Engineer: The target is methylated-DNA--protein-cysteine methyltransferase: MIGRTTVYYTTFMSPLCGITLVGNKAGLIHLHLQTGEGKKEFSIAGHWVRDDKFFIEAASQINDFCAGSRTFFKLKLNPQGTEFQKRVWEALRTIPYGETRSYKQVAEKIGNKNAGRAVGMANSKNPIPLIIPCHRVVGANGALTGFAHGLTIKQKLIELERGVMAAE

The starting binder is an 86-residue minibinder: MLSEEEKKLIEEVKEFVKSKGLKVSIIVGGFLNQNLIFVKISKMDKELAKELEKFVKERGFKIKWGDIPMKEGKPPNIVEIRKIKQ

A model of the two together, with the target as the first chain:
Amino acid sequence: MIGRTTVYYTTFMSPLCGITLVGNKAGLIHLHLQTGEGKKEFSIAGHWVRDDKFFIEAASQINDFCAGSRTFFKLKLNPQGTEFQKRVWEALRTIPYGETRSYKQVAEKIGNKNAGRAVGMANSKNPIPLIIPCHRVVGANGALTGFAHGLTIKQKLIELERGVMAAE
Amino acid sequence: MLSEEEKKLIEEVKEFVKSKGLKVSIIVGGFLNQNLIFVKISKMDKELAKELEKFVKERGFKIKWGDIPMKEGKPPNIVEIRKIKQ
């Protein structure tokens, strides 16, 4: 295999929760939200190399976003997945800050109005939440269902983007 | 770890915002041995933004605005405060 690339990681505390970033020179591979909720488990692989400086720009943008002072990201992404998953994730990136879409609307966007369930599965497998905005996809009536990262963080993200100040 | 200067600024900003009859939350993130201090205010307008900017500047800090544009003439209600470097 030519081009074996060192995989870097960092861990930091954002305004919303702890974050672990994983990436290489081709871009971010994974963003883990350390919420203690949801169905996703995460562990740092033994061959990953901690390198905080590699992630200066990413951490800056993520901190700004989590605080509510940034609305879009300018970062290279390198998510691994099937061609269908990547098509879904790219469609998610077109959902404007502060807006939501249904699974059906995303399926229509990718040219297959009947793929709502498959879109939901691809959405739940999103390796880079926040930046690929899976939290902006909701049920047909706005219901917060089927979110793998936990419903609490999904609700907080939607409220953050809509400018609602969290109650003390 | 917040410095004593940062802790003092945070308390003064909180009192300033509360004196205007508004709610304030302080959010602290971190990366690479630096504190990131964000101030969330229940309502922001141009007058308050100018007052806050002057308030923190008199104390050796500045406002760093994010990428959120003004909507209907109102600046964002969340800002970062940074220490002014020499």

Where do they meet?

Analyst: The target offers a strand with Phe12 and Met13, then Pro15, a helical face from Asp52 to Ala67, and a loop from Gly68 to Thr71. The binder lays its first strand alongside Met13 and spans the rest with other strands and loops. All structures here are model-generated, and the binding effects are predictions from scoring them, not measurements.

Engineer: With that design as the baseline, what does p.Ile27Trp do?

Analyst: It is predicted to weaken binding. Ile27, on the binder's first strand, rests against target Pro15. With tryptophan there is no reliable placement of the binder, perhaps because the indole is too bulky.

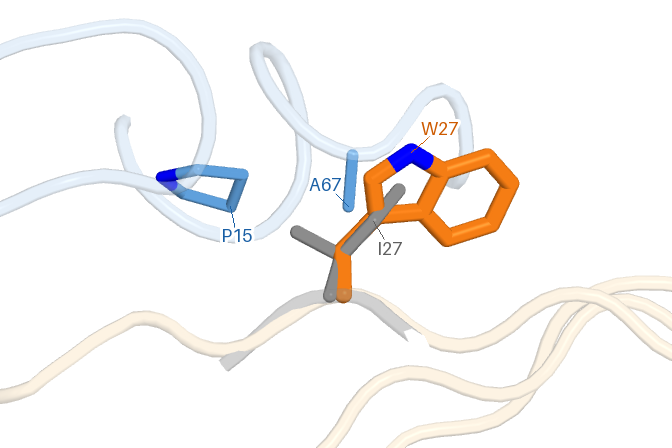
The p.Ile27Trp substitution near target Pro15 and Ala67, with the old side chain gray, the new one orange and target residues blue. Each close-up shows one of several predicted models, with close polar atoms joined by dashes; some don't hold up in repeat predictions, and the text doesn't count them.

Engineer: What about p.Phe38Leu with p.Asp67Tyr?

Analyst: That mutant is expected to reduce affinity sharply, and its docking is uncertain. Phe38, on the binder's second strand, covers target Pro15, Asn63 and Ala67. The binder's loop residue Asp67 pairs backbones with target Ser69 and forms a salt bridge with Arg70. Losing the ring, the charge or both could be responsible.

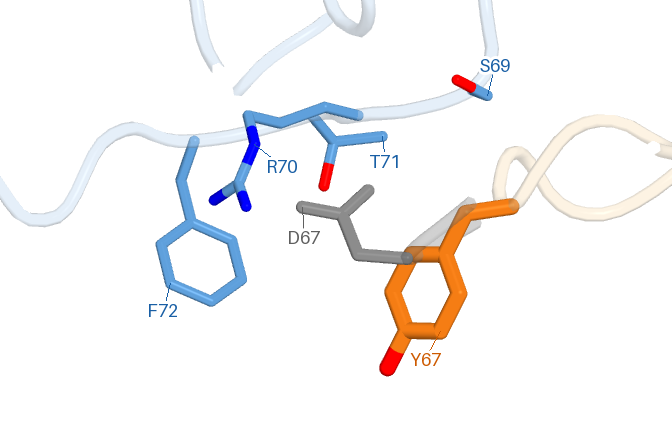
The p.Asp67Tyr substitution beside target Ser69, Arg70, Thr71 and Phe72.

Engineer: And p.Phe38Ile with p.Asp67Tyr?

Analyst: Binding is again predicted to weaken greatly, with no dependable pose. Isoleucine, like leucine, lacks the flat ring, but both mutants share Tyr67, so neither position can be singled out.

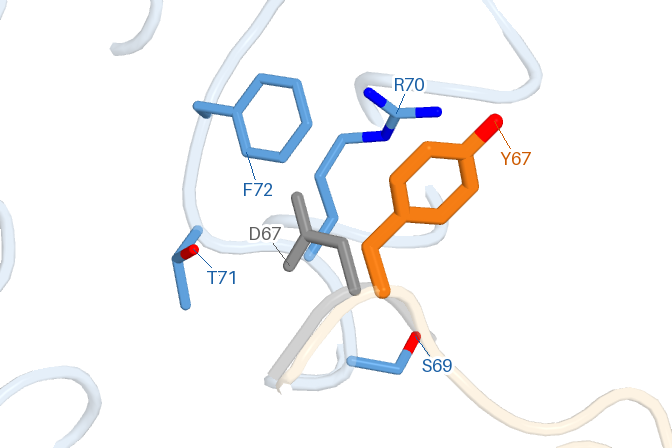
Target Ser69, Arg70, Thr71 and Phe72 around p.Asp67Tyr.

Engineer: How does p.Ile78Gln fare?

Analyst: It is predicted to be harmful. Ile78, on the binder's fourth strand, lies against target Ala67 and Gly68. Glutamine trades that packing for a hydrogen bond to the Ala67 backbone, while binder Ile68 shifts from target Thr71 to Val164. The bond apparently does not repay the lost nonpolar contact.

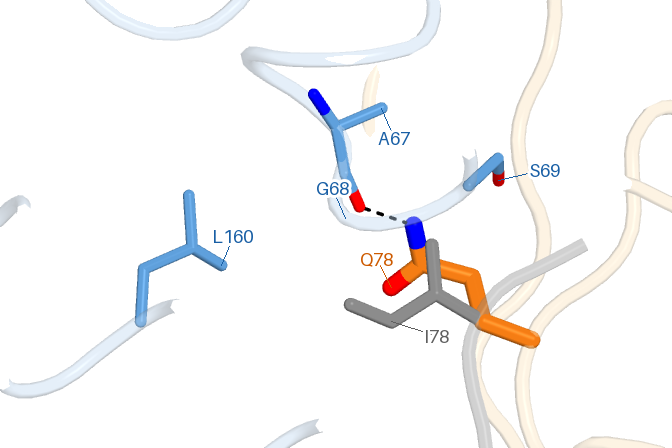
The p.Ile78Gln substitution with target Ala67, Gly68, Ser69 and Leu160.

Engineer: Suppose we combine p.Ile27Val and p.Ile68Leu.

Analyst: The pair is expected to enhance affinity and becomes the baseline. Val27 keeps target Pro15 and adds Ala67. In the binder's loop, Leu68 retains target Ser69 but lets go of Thr71, and binder Ile78 gains Ser69. These conservative changes may let the binder settle more snugly, though the credit cannot be divided.

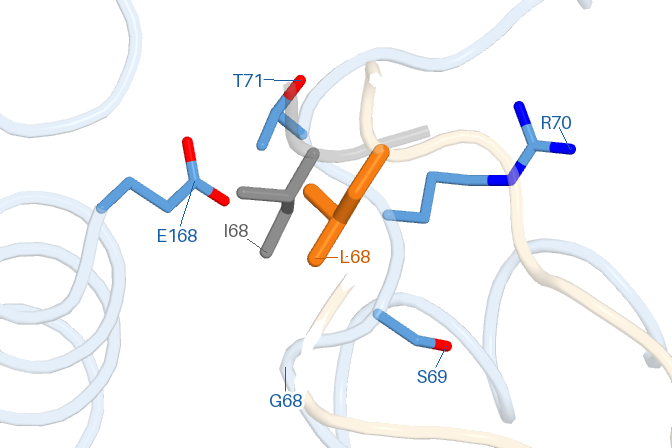
The p.Ile68Leu substitution near target Gly68, Ser69, Arg70, Thr71 and Glu168.

Engineer: What happens with p.Gly66Asn?

Analyst: It is predicted to be helpful, so it joins the baseline. This binder loop position only grazes target Ser69 with either residue, and the salt bridge from binder Asp67 to target Arg70 disappears. The contacts do not explain the gain.

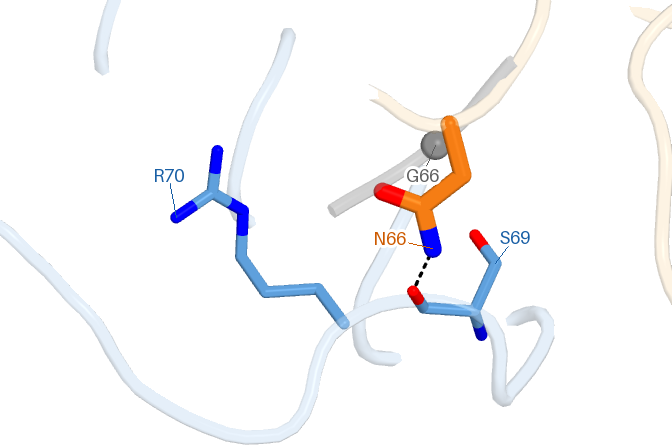
The p.Gly66Asn substitution next to target Ser69 and Arg70.

Engineer: What of p.Phe38Tyr together with p.Ile78Arg?

Analyst: This mutant is predicted to strengthen binding, and both substitutions carry forward. Tyr38 keeps the ring's contacts with target Pro15, Asn63, Asp64 and Ala67, and adds hydrogen bonds to Asp64, including its backbone. Arg78 gives up target Ser69 but keeps Gly68, reaches Val164 and hydrogen-bonds to the Ala67 backbone. Binder Leu68 also regains target Thr71, while Val27 loses Ala67. Both new side chains add polar bonds while still packing, which plausibly explains their joint benefit.

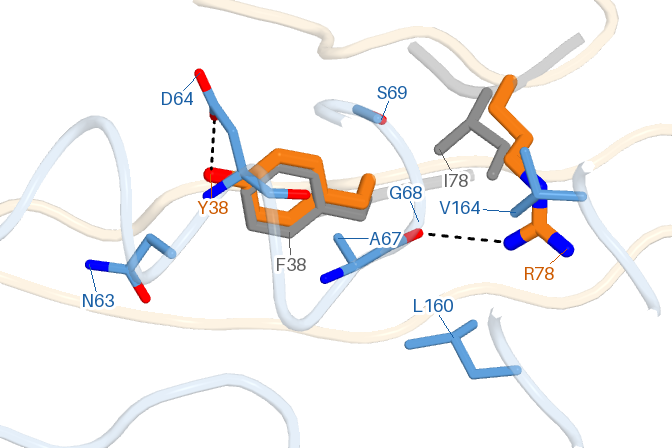
The p.Phe38Tyr and p.Ile78Arg substitutions among target Asn63, Asp64, Ala67, Gly68, Ser69, Leu160 and Val164.

Engineer: Back on the first strand, what does p.Gly30Pro do?

Analyst: It is expected to reduce affinity severely. The backbone of binder Gly30 hydrogen-bonds to the backbone of target Met13 and also to Asn63. Proline has no amide hydrogen and restricts the chain, so it probably disrupts that strand pairing. No credible complex emerges.

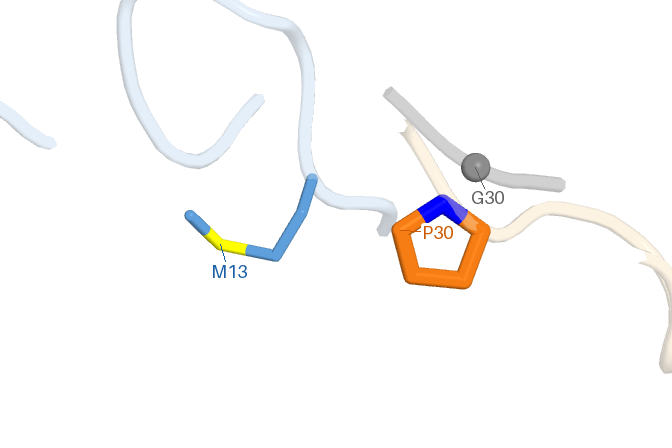
The p.Gly30Pro substitution opposite target Met13.

Engineer: And p.Gly29Ile with p.Asn77Phe?

Analyst: Together they are predicted to be very harmful, leaving the binder's position unresolved. Binder Gly29 skims target Met13, Ser14, Pro15 and Asn63, whereas Asn77, in a binder loop, has no consistent partner. A branched side chain at 29 may wedge the surfaces apart, but Phe77 could contribute too.

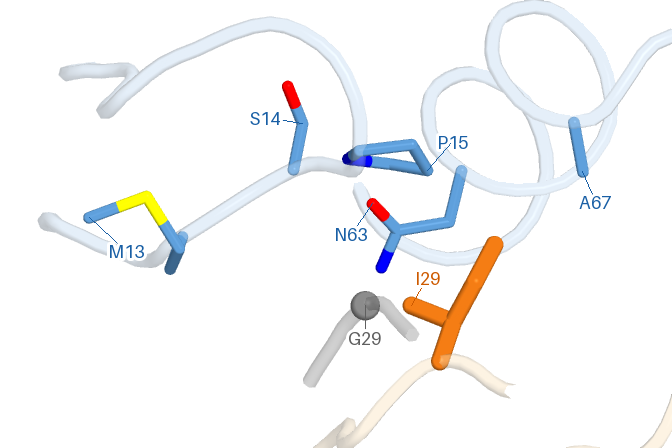
The p.Gly29Ile substitution facing target Met13, Ser14, Pro15, Asn63 and Ala67.

Engineer: How about p.Leu36Ile?

Analyst: The prediction is weaker binding. Leu36, on the binder's second strand, leans on target Asn63, and isoleucine makes no lasting contact. Branching closer to the backbone seems to cost the necessary reach.

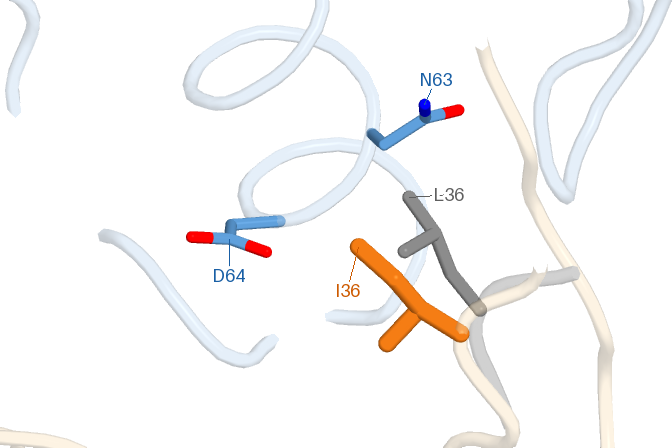
The p.Leu36Ile substitution near target Asn63 and Asp64.

Engineer: What comes of p.Phe31Asn with p.Tyr38Ile?

Analyst: Affinity is expected to fall steeply, and no convincing arrangement is found. Phe31, on the binder's first strand, fills a largely hydrophobic patch formed by target Thr10, Phe12, Asp52, Phe55, Ile56 and Ala59. Asparagine is small and polar for that space, and Ile38 cannot make tyrosine's side-chain bonds to target Asp64. Either loss could matter.

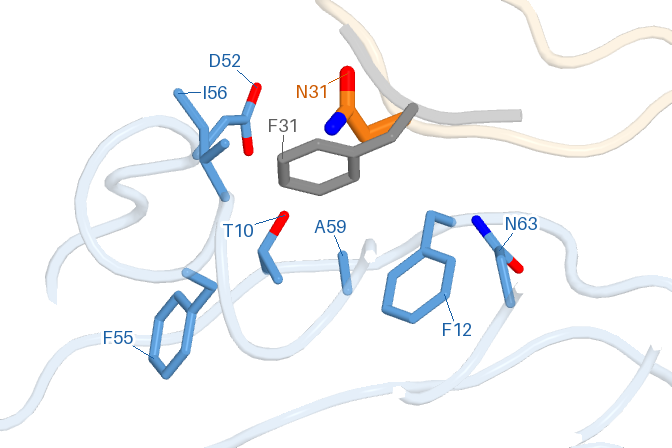
The p.Phe31Asn substitution amid target Thr10, Phe12, Asp52, Phe55, Ile56, Ala59 and Asn63.

Engineer: And p.Leu68His plus p.Asn77Met?

Analyst: That combination is predicted to be harmful. Binder Leu68 sits against target Ser69 and Thr71, whereas histidine merely brushes Thr71. Met77 picks up target Ala167 and Glu168, and binder Val27 regains Ala67. Those additions may not offset leucine's lost packing.

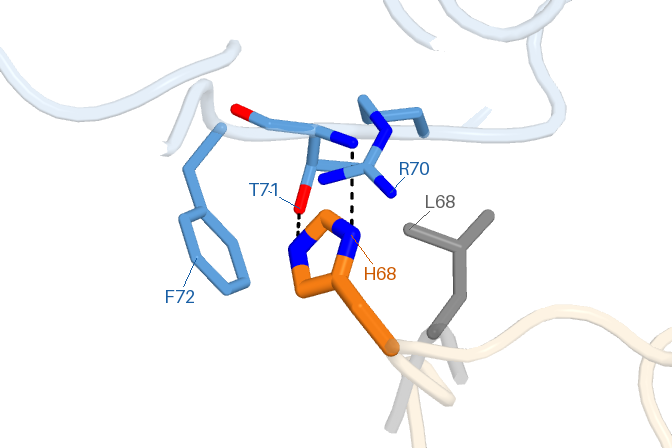
The p.Leu68His substitution by target Arg70, Thr71 and Phe72, with the old binder laid onto the new pose.

Engineer: What about p.Gly29Lys with p.Leu68Gly?

Analyst: This mutant is predicted to weaken binding greatly and has no trustworthy pose. Lysine puts a long, charged side chain where the binder passes close to target Met13 through Pro15, while glycine removes the side chain that meets target Ser69 and Thr71. Crowding and lost packing are both plausible causes.

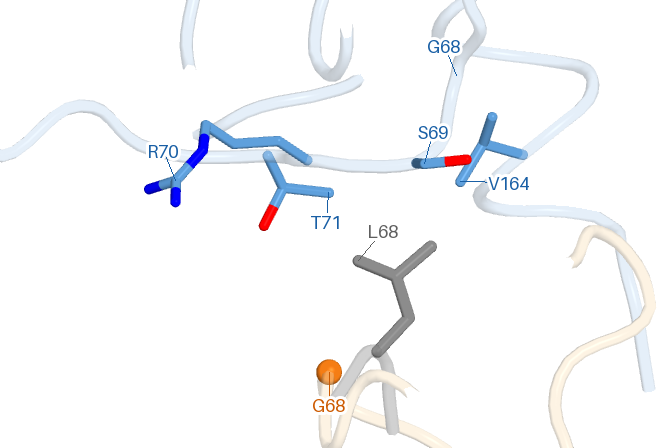
The p.Leu68Gly substitution near target Gly68, Ser69, Arg70, Thr71 and Val164, with the mutant laid onto the baseline pose.

Engineer: How does p.Val27Ile with p.Val28Pro compare?

Analyst: A large reduction in affinity is expected, with the docking left uncertain. Binder Val27 contacts target Pro15, and Val28 lightly meets Ser14 and Pro15. The starting design docks with Ile27, so proline distorting the strand is the likelier cause, although it is not isolated.

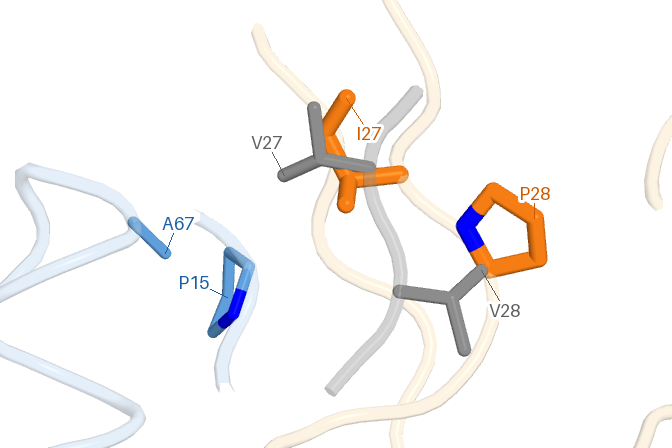
The p.Val27Ile and p.Val28Pro substitutions near target Pro15 and Ala67, with the mutant laid onto the baseline pose.

Engineer: What does p.Arg78Ser do?

Analyst: It is predicted to be harmful. Serine keeps the hydrogen bond to the target's Ala67 backbone but exchanges Gly68 and Val164 for Ser69. Binder Lys64 gains a bond to target Ser60, while binder Gly30 loses its bond to Asn63. As with glutamine, bonding to Ala67 seems insufficient by itself.

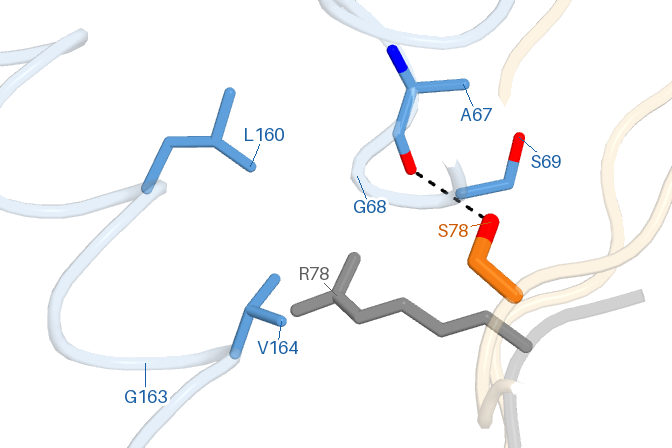
The p.Arg78Ser substitution with target Ala67, Gly68, Ser69, Leu160, Gly163 and Val164.

Engineer: And p.Arg78Leu?

Analyst: It is expected to reduce affinity. Leucine contacts target Gly68 and Ser69 but misses Val164 and the Ala67 bond. Binder Tyr38 also loses its bond to the target's Asp64 backbone, and Leu68 loses Thr71. Arginine's advantage appears to be its length combined with hydrogen bonding.

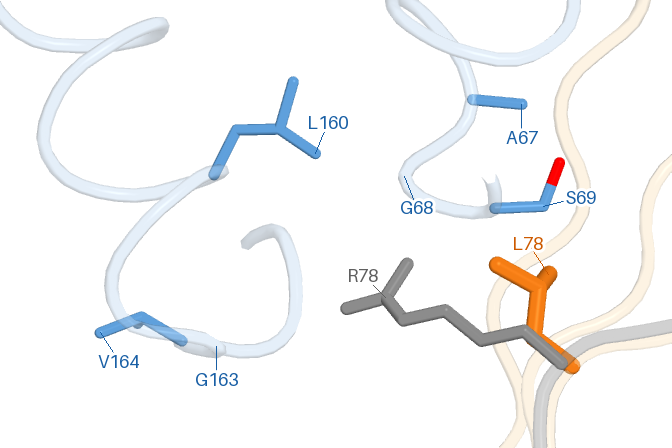
Target Ala67, Gly68, Ser69, Leu160, Gly163 and Val164 around p.Arg78Leu.

Engineer: What about p.Phe31Tyr with p.Leu32His?

Analyst: The pair is predicted to weaken binding. Tyr31 preserves phenylalanine's contacts and adds hydrogen bonds to target Thr10 and the Asp52 backbone. In the adjoining binder loop, His32 abandons leucine's contacts with target Asp52 and Ile56 for Lys53, and binder Leu68 loses target Thr71. Lost packing or the cost of burying a hydroxyl may outweigh the new bonds.

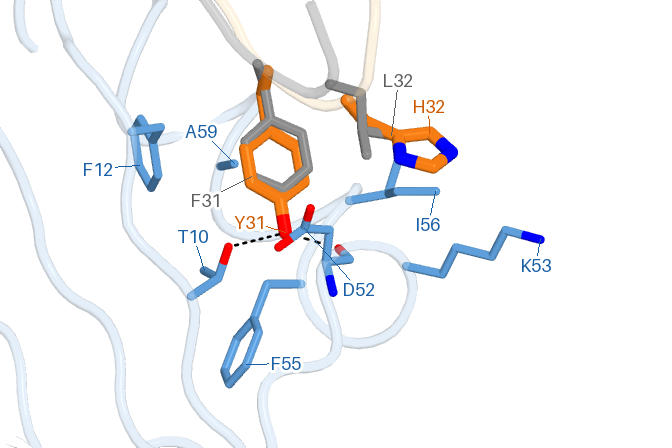
The p.Phe31Tyr and p.Leu32His substitutions beside target Thr10, Phe12, Asp52, Lys53, Phe55, Ile56 and Ala59.

Engineer: Which design comes out best overall?

Analyst: The one carrying p.Ile27Val, p.Phe38Tyr, p.Gly66Asn, p.Ile68Leu and p.Ile78Arg. It is predicted to bind far more strongly than the start, with a confidently modelled interface. Its sequence is: MLSEEEKKLIEEVKEFVKSKGLKVSIVVGGFLNQNLIYVKISKMDKELAKELEKFVKERGFKIKWNDLPMKEGKPPNRVEIRKIKQ

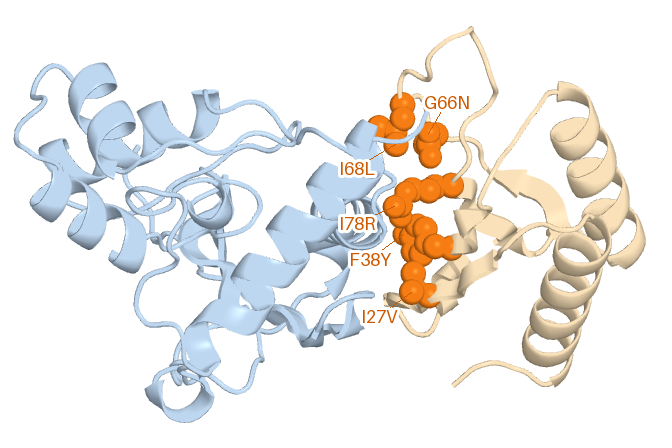
The whole final complex, with the target pale blue, the binder pale orange and side chains that differ from the start as orange spheres.

Engineer: So what does this target want from a binder?

Analyst: The predictions favor a first strand that lies close and pairs with target Met13, with glycine at binder positions 29 and 30 and a compact aliphatic residue at 27 against target Pro15. They favor phenylalanine at 31 in the patch around target Phe12 and Phe55, and leucines at 32, 36 and 68 against target Ile56, Asn63 and the Ser69 loop, respectively. Tyrosine at 38 combines packing with bonds to target Asp64, and arginine at 78 bonds to the Ala67 backbone while reaching Val164. Asparagine at 66 is favored for unclear reasons.

They argue against proline in the first strand, bulk at 27 or 29, losing the rings at 31 and 38, and trading packing for a hydrogen bond. The preferences at 29, 31, 32, 38 and 68 rest on paired substitutions and are less certain.